The binder, a nanobody, covers a patch of helices and loops on a glutaredoxin domain-containing protein from Paenibacillaceae. Everything said here about structure and binding comes from computational prediction, not measurement.

The target sequence is: MSEINQKEPIQIYTIPTCSDCHFAKRYFNEQQIPFIEYNCEEDMKYAKEVLEMTGKQIVPTIVIQDKVFVGFAENLNEISKLLQ

The starting binder is: EVQLVESGGRLVRTGGSLRLSCAASGRTSSIQEMGWFRQAPGKEREVVAAIYWDNGLTWHADFVKGRFTISRDNAKNTVYLQMNSLKPEDTAVYYCAALDSPLTFDDEDRYWGQGTQVTVSS

Predicted starting complex, target first:
């Protein structure tokens, strides 16, 4: 039932001064999990995408396997289980 | 509503150690995260380390590579930055910061101290 011909890396929406964003990127890098970073300060379209997805202006916003997480540290347990 | 006062910055030699302190006062019960930032002349401010209030997790920037350690005291009103193996490139004004809400991408919702100067000589 899974769609194996479409694999999407983790997407993370960030700003440079966001320590929780840096924590998330460190976590993914240490697990050797690929991700695409969208810097919301560099391009306003990414900020608009976050607002469309969540209705909130919060970073980090992390997309994993069609699930959207608002914040990293507070969602760490669920994220780690999803990634095993 | 939250006031932050940094202390401990001074001149040290390369390879030396230094401990910075940040005392928080005012409405401190709402703090969710505290951290340390630094800004060297002509450079943008950058995050150095953070500590999360509810779960106690810490994060440190790669450029400090285990040389710096953020911690807090049992009273929850003071955070520290232990700085070891200091290098000239660590020279900067170090700022303590606190958040009482999740960070947004349009706003700087942090409370800031006035900064403490750290200078590392050759």
């Amino acid at each position: 039932m899974s769609e194996i011909n479409q694999k999407e890396p983790i997407q993370i929406y960030t700003i440079p001064t966001c320590s929780d964003c840096h924590f998330a990127k460190r976590y993914f890098n240490e697990q050797q999990i690929p991700f695409i970073e969208y810097n919301c300060e560099e391009d306003m379209k990414y900020a608009k995408e976050v607002l469309e997805m969540t209705g909130k202006q919060i970073v980090p916003t992390i997309v994993i396997q069609d699930k959207v997480f608002v914040g990293f540290a507070e969602n760490l347990n669920e994220i780690s289980k999803l990634l095993q | 509503e939250v006031q932050l006062v940094e202390s401990g910055g001074r001149l040290v030699r390369t390879g030396g150690s230094l401990r910075l302190s940040c005392a928080a006062s005012g409405r401190t019960s709402s703090i969710q995260e505290m951290g340390w930032f630094r800004q060297a002349p002509g450079k943008e401010r950058e995050v150095v380390a953070a500590i999360y209030w509810d779960n106690g997790l810490t994060w440190h920037a790669d450029f400090v590579k285990g040389r710096f350690t953020i911690s807090r005291d049992n009273a929850k009103n003071t955070v520290y930055l232990q700085m070891n193996s200091l290098k000239p490139e660590d020279t900067a004004v170090y700022y303590c910061a606190a958040l009482d809400s999740p960070l947004t991408f349009d706003d700087e919702d942090r409370y800031w101290g006035q900064g403490t100067q750290v200078t590392v000589s050759s």

Residues are numbered sequentially along each chain, not by an antibody scheme. Replacements are always in the binder, and each candidate is compared with the baseline, the best design so far.

True or false: Q32Y with L103Q makes a weaker binder. The binder's Gln32 has no steady contact, while its Leu103, in CDR3, lies against target Ile15, Cys18 and Val59 and shares a backbone hydrogen bond with that valine.

False: predicted binding is stronger, and this becomes the baseline. Tyr32 hydrogen-bonds to target Glu74, Gln103 keeps the leucine's contacts, and binder Lys65 gains a salt bridge to target Glu30, though near the like-charged Arg26. The added polar links may explain the gain, but neither replacement is tested alone.

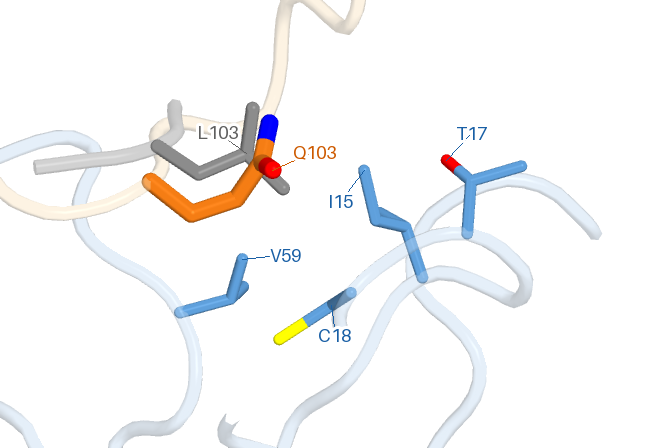
L103Q is shown with the old side chain gray, the new one orange, and target Ile15, Thr17, Cys18 and Val59 blue. The close-ups each come from a single predicted structure, whose polar contacts are dashed; a bond that most other predictions lack is treated as absent in the text.

What is the expected outcome of W59K with F105L, relative to the baseline? Binder Trp59 covers target His22, Phe23 and Arg26; binder Phe105 nestles among target Cys40, Ala47, Val50, Gln57 and Val59, pairing backbones with Gln57.

Binding is likely impaired. Lys59 retains only target Phe23, Leu105 loses target Val50, and binder Tyr52 loses packing too. The replacements probably cover less nonpolar surface than the rings do.

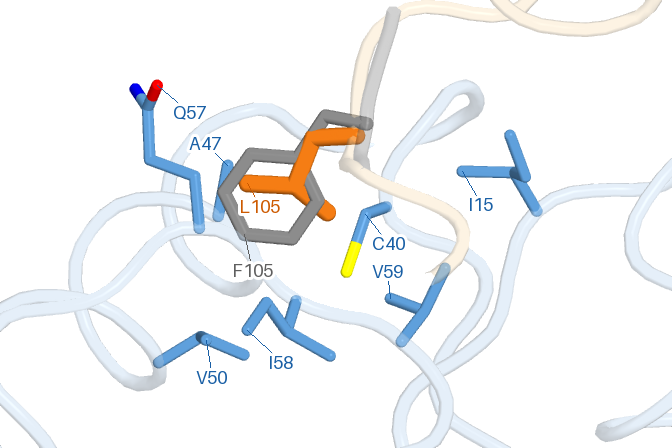
F105L is shown among target Cys40, Ala47, Val50, Gln57 and Val59.

True or false: with Q103Y and D107A, the binder no longer binds as well as the baseline. Gln103 rests against target Ile15, Cys18 and Val59, and Asp107 hydrogen-bonds to target Thr17.

True, it is predicted to bind far less well. The model cannot place it reliably, so no contacts explain the result. Tyrosine may be too bulky here, and alanine cannot make the aspartate's bond.

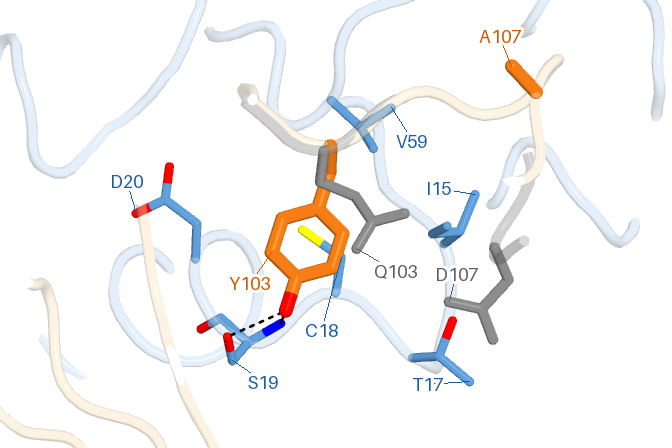
Q103Y and D107A appear with target Ile15, Thr17, Cys18 and Val59.

Does Y52F with D107I affect binding? Tyr52, in CDR2, touches target Asp20, Phe23 and Ala73 and hydrogen-bonds to that aspartate, while Asp107 bonds to target Thr17.

It seems to: predicted binding improves, and both replacements carry forward. Phe52 gives up the hydrogen bonding but keeps the packing and adds target Ser19. Ile107 leans on target Thr17, and binder Asn55 bonds to the backbone of target Ala73. Close packing may compensate for the lost polar bonds, though the credit cannot be divided.

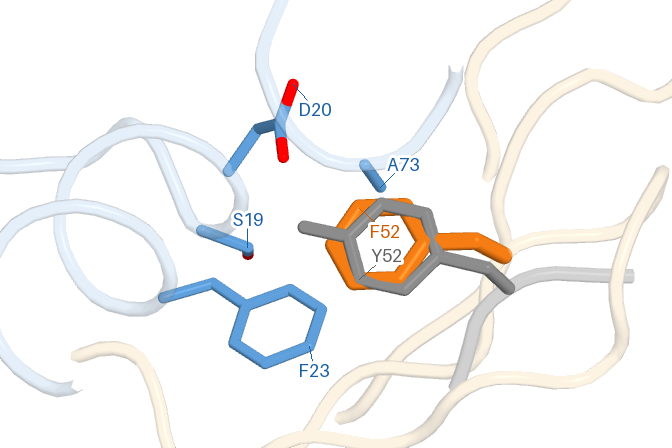
Y52F is shown beside target Ser19, Asp20, Phe23 and Ala73.

Does A50T with T58W weaken the interaction? In CDR2, Ala50 only grazes target Ser19, and Thr58 only grazes target Phe23.

Yes, the modelled interaction weakens greatly. Thr50 hydrogen-bonds to target Ser19, but Trp58 makes little contact, and links to target Glu74, Ala73 and Arg26 disappear elsewhere. The extra bulk may shift the whole binder, costing more than the new bond repays.

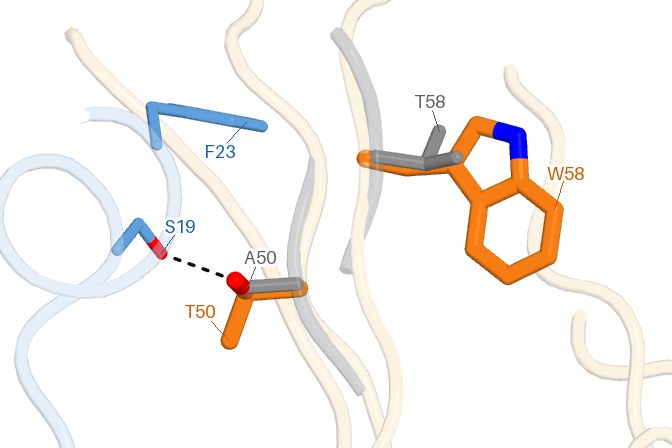
A50T and T58W appear with target Ser19 and Phe23, the old binder laid onto the new pose.

Could A50L, P102G and R110K cost the binder some grip? Ala50 brushes target Ser19, Pro102 rests on target Ile58, and Arg110 hydrogen-bonds to the backbone of target Thr17.

Yes, the predicted grip loosens sharply, and no dependable complex emerges. Crowding by leucine, a floppier CDR3 with glycine and lysine's shorter reach are all possible causes.

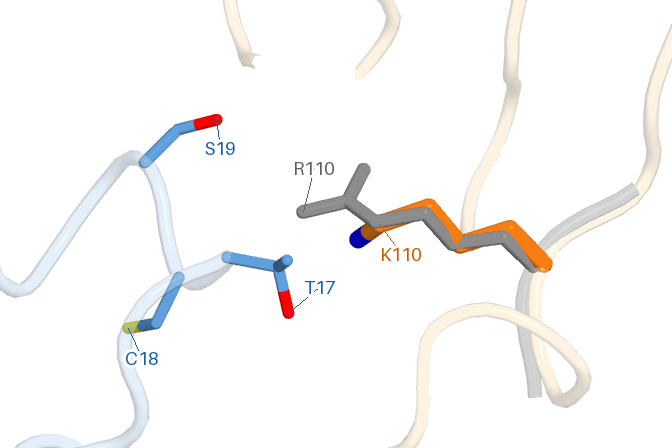
R110K appears near target Thr17, Cys18 and Ser19, the candidate laid onto the baseline's pose.

True or false: W59N with P102L makes a weaker binder. Trp59 spans the target helix at His22, Phe23 and Arg26, and Pro102 meets target Ile58.

True, it is predicted to be much weaker. Asn59 touches target Phe23 and bonds to the His22 backbone but loses Arg26, while Leu102 still meets target Ile58. Binder Tyr32 also loses its hydrogen bond. A small amide probably cannot stand in for tryptophan's broad face.

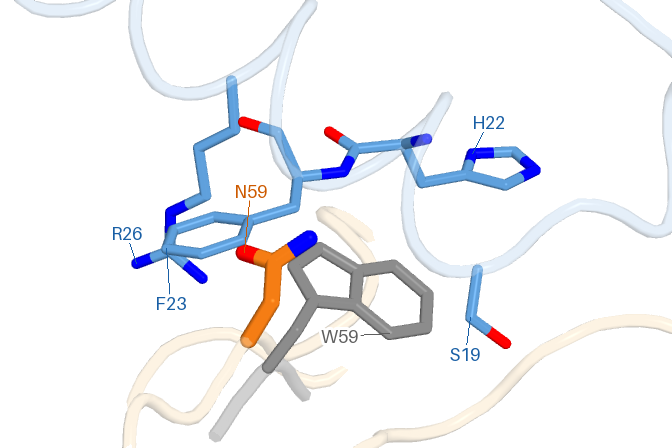
W59N is shown against target Ser19, His22, Phe23 and Arg26.

How is P102F with I107L expected to compare with the baseline? Pro102 contacts target Ile58, and Ile107 contacts target Thr17.

Binding is likely impaired. Both contacts survive, and Phe102 also reaches target Gly71 and Glu74, but binder Tyr32 loses its bond to that glutamate. The new ring may intrude on a useful polar pairing.

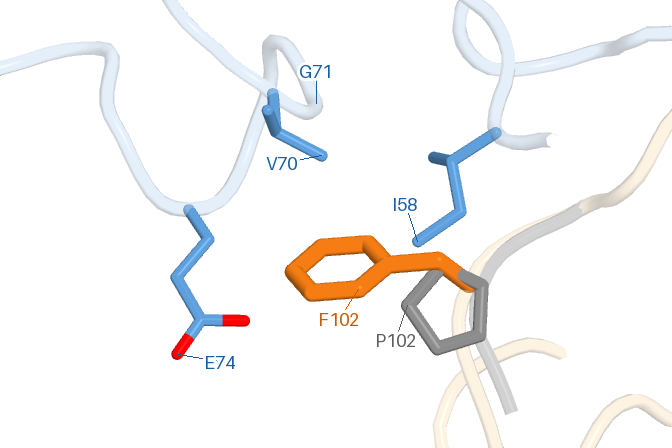
P102F is shown with target Ile58, Val70, Gly71 and Glu74.

True or false: with Q103R and F105Y, the binder falls short of the baseline. Gln103 and Phe105 sit against largely nonpolar surface and pair backbones with target Val59 and Gln57, respectively.

True, computed binding is far poorer. Arg103 only skims target Gln57 and Ile58, Tyr105 touches target Ile15, Ala47 and Gln57, and both backbone bonds vanish. A long, charged side chain may unseat the loop, although the added hydroxyl could contribute.

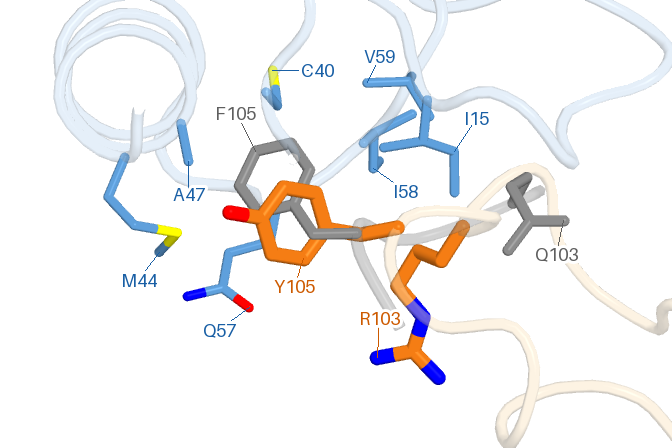
Q103R and F105Y appear among target Ile15, Ala47, Gln57, Ile58 and Val59.

Do T104S, F105Y and R110F affect binding? Thr104 lightly brushes the target around Gln57, Phe105 fills the pocket by target Ala47 and Val50, and Arg110 bonds to the backbone of target Thr17.

They seem to: predicted binding weakens. Tyr105 keeps the pocket contacts and bonds to the backbone of target Ala47, and Ser104 bonds to that of target Gln57. However, target Thr17 loses both its bond from position 110 and its packing with binder Ile107, which may outweigh those gains. Since tyrosine can fit, suspicion for the previous result leans toward Arg103.

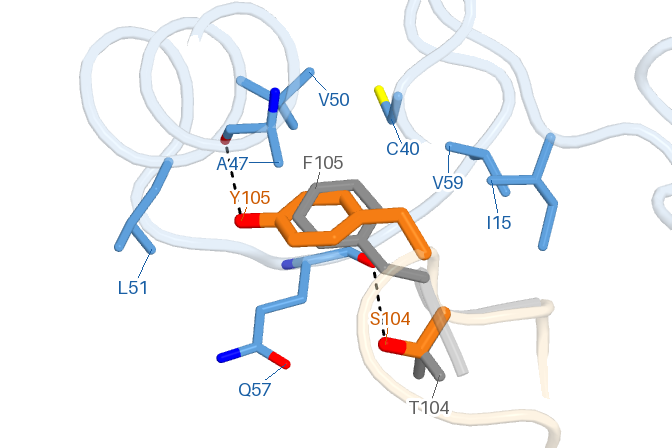
F105Y and T104S are shown with target Cys40, Ala47, Val50 and Gln57.

Does E33R with W59M weaken the interaction? Glu33, in CDR1, hydrogen-bonds to target Ser19, and Trp59 lies across target His22, Phe23 and Arg26.

Yes, severely in the prediction, which yields no trustworthy binding arrangement. Arginine reverses the charge and cannot accept a hydrogen bond as glutamate does, while methionine lacks a flat ring. Either could be responsible.

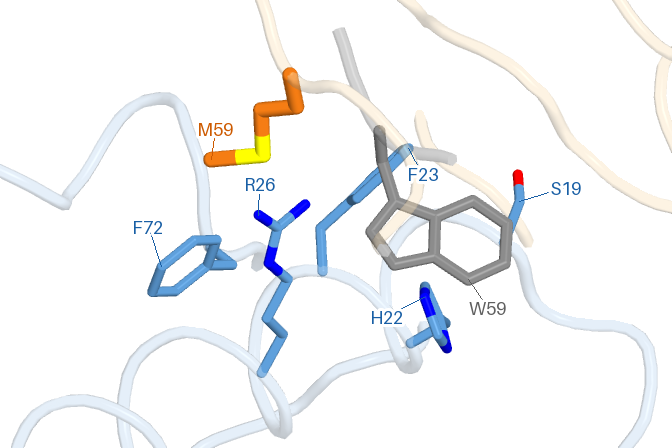
W59M appears beside target Ser19, His22, Phe23 and Arg26.

Could P102W with Q103G loosen the binder's grip? Pro102 sits on target Ile58, and Gln103 on target Ile15, Cys18 and Val59.

Yes, the modelled grip is far looser. Trp102 still meets target Ile58, but Gly103 hardly makes contact. The backbone pairings with target Val59 and Gln57 go, as does binder Tyr32's bond. A side chain at 103 probably helps hold the loop in register, though tryptophan's bulk may also disturb it.

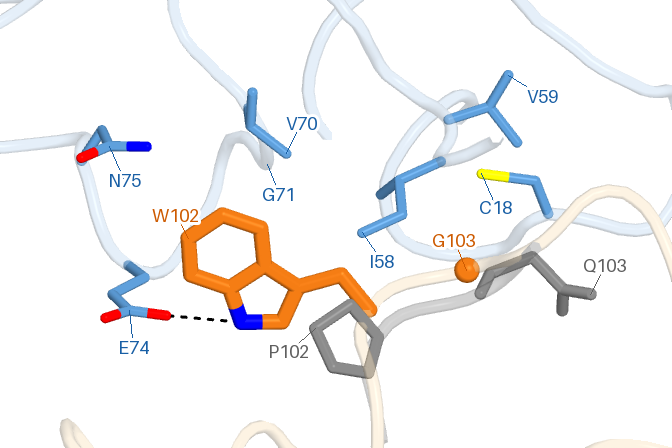
P102W and Q103G are shown with target Cys18, Ile58, Val59 and Glu74.

True or false: L57M with T104N makes a weaker binder. Binder Leu57 leans on target Phe23, while Thr104 has only glancing contact around target Gln57.

True, it is predicted to be weaker. Met57 keeps target Phe23, and binder Asn104 and Asp106 engage target Gln57. Yet binder Phe52, Asn55 and Ile107 lose their holds on target Ser19, Ala73 and Thr17, respectively, which suggests an unfavorable trade across the interface.

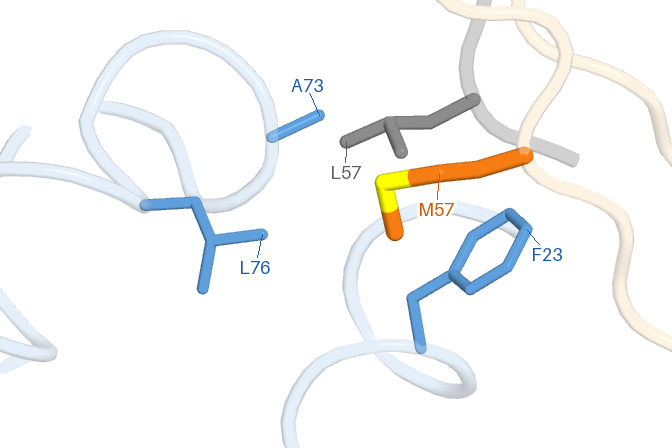
L57M is shown near target Phe23, Ala73 and Leu76.

What outcome is expected from F52Y with F105G? Phe52 touches target Ser19, Asp20, Phe23 and Ala73, and Phe105 occupies the pocket lined by target Cys40, Ala47, Val50 and Val59.

Binding is likely to be badly impaired. Tyr52 exchanges packing against target Ser19 for a bond to Asp20, Gly105 leaves the pocket empty, and binder Gln103 loses packing. Because earlier baselines tolerate Tyr52, the missing ring at 105 is the likelier main cause.

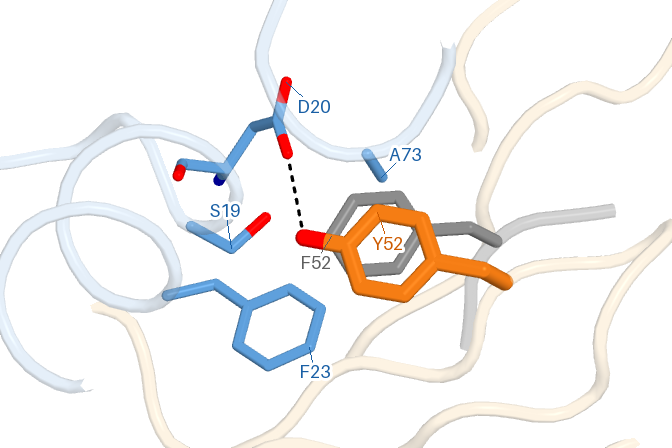
F52Y appears with target Ser19, Asp20, Phe23 and Ala73.

True or false: with W59M and Q103W, the binder no longer matches the baseline. Trp59 covers target His22, Phe23 and Arg26, and Gln103 adjoins target Ile15, Cys18 and Val59.

True, expected binding is far worse, and the binder's placement is too uncertain to read contacts. The result echoes the other candidates with methionine at 59 or a ring at 103, without separating the two.

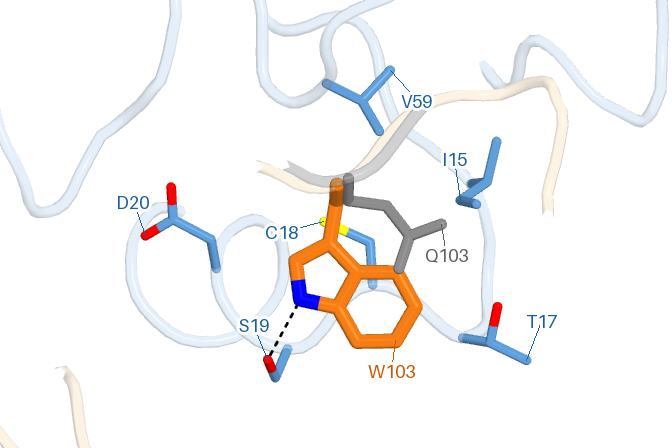
Q103W is shown beside target Ile15, Thr17, Cys18 and Val59.

Does F52L with F105D change how the binder binds? Phe52 lies against target Phe23 and its neighbors, and Phe105 is tucked between target Ala47, Val50 and Val59.

It seems to: predicted binding weakens drastically, with no credible docked structure. Burying aspartate's charge in a nonpolar pocket should be costly, and leucine may cover less of the helix.

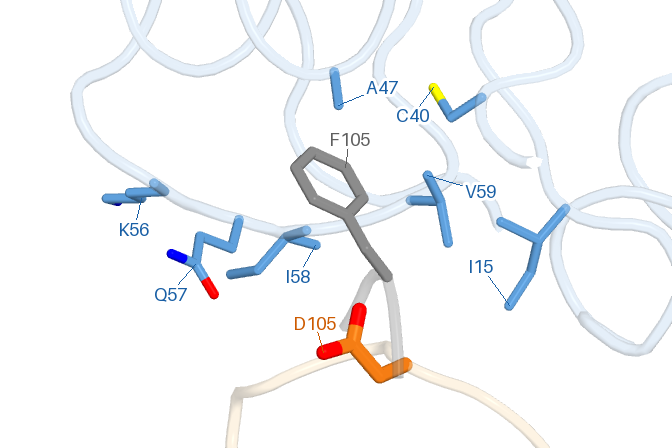
F105D appears with target Cys40, Ala47, Gln57 and Val59, the candidate laid onto the baseline's pose.

Do D54S, Q103L and T104S weaken the interaction? Asp54 has no lasting contact, Gln103 touches target Ile15, Cys18 and Val59, and Thr104 skims the target around Gln57.

No, the predicted interaction tightens greatly, and this becomes the baseline. Ser54 touches target Glu74 and bonds to its backbone, Ser104 bonds to the backbone of target Gln57, and Leu103, the starting residue, keeps the glutamine's contacts. Binder Pro102 and Phe105 extend their packing, although Ile107 leaves target Thr17. Removing a negative charge near the glutamate and putting leucine on nonpolar surface may both help, but no replacement is isolated.

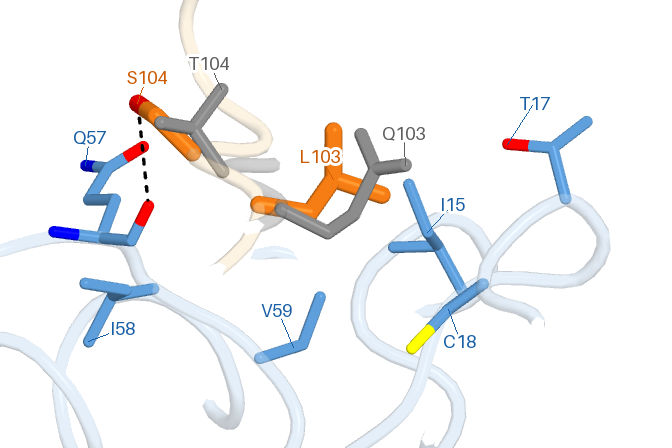
Q103L and T104S are shown with target Ile15, Cys18, Gln57 and Val59.

Could F105R with D106K cost the binder some grip? Phe105 fills its pocket, now also reaching target Ile15 and Ile58, and Asp106 rests against target Gln57.

Yes, the computed grip loosens greatly. Both new residues merely brush target Gln57, and binder Tyr32 and Ser54 lose their bonds to target Glu74. Binder Ile107 now meets target Ile15 and Cys40, suggesting that the binder shifts because the pocket cannot accommodate a charge.

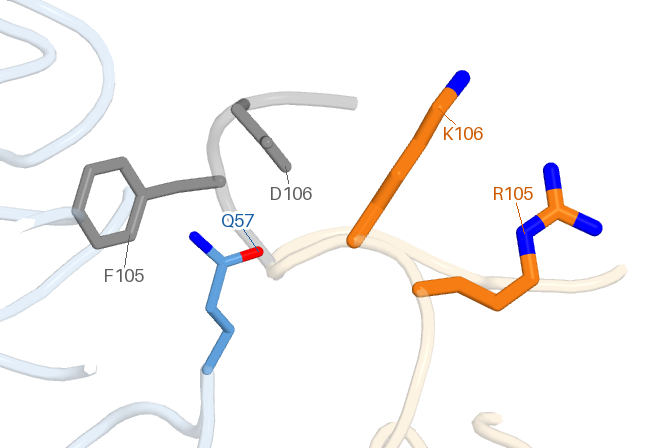
F105R and D106K appear with target Gln57, the old binder laid onto the new pose.

The best design in the series comes from the D54S, Q103L and T104S candidate and is predicted to bind far better than the start. It differs from the start by Q32Y, Y52F, D54S, T104S and D107I, with position 103 back at leucine.

Its sequence is: EVQLVESGGRLVRTGGSLRLSCAASGRTSSIYEMGWFRQAPGKEREVVAAIFWSNGLTWHADFVKGRFTISRDNAKNTVYLQMNSLKPEDTAVYYCAALDSPLSFDIEDRYWGQGTQVTVSS

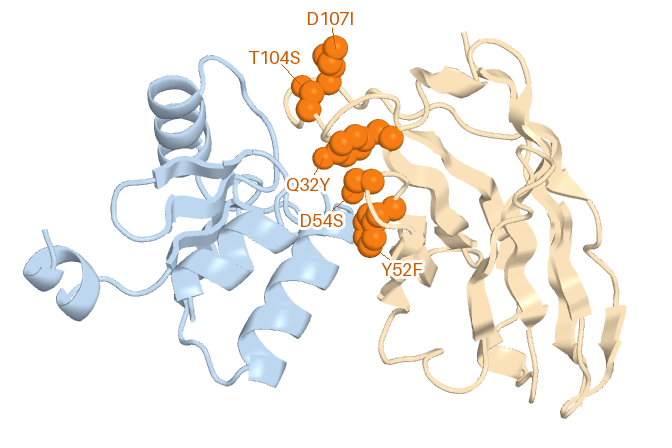
The final complex shows the target in pale blue and the binder in pale orange, with side chains that differ from the start as orange spheres.

The predictions favor a binder whose CDR3 pairs backbones with target Gln57 and Val59, with phenylalanine at 105 filling the nonpolar pocket and a medium-sized, uncharged side chain at 103, leucine in the best design. Against the helix around target Phe23, they favor aromatic faces, binder Trp59 and Phe52.

Around that packing, they favor well-placed hydrogen bonds: binder Tyr32 and Ser54 to target Glu74, binder Glu33 to target Ser19, and binder Ser104 and Arg110 to the backbones of target Gln57 and Thr17.

They disfavor candidates with charge or glycine at 105; rings, arginine or glycine at 103; extra bulk at 50; or loss of Trp59 or Pro102. Because the replacements come in combinations, these preferences are inferences. A new contact tends to accompany better predicted binding only when the main existing contacts stay in place.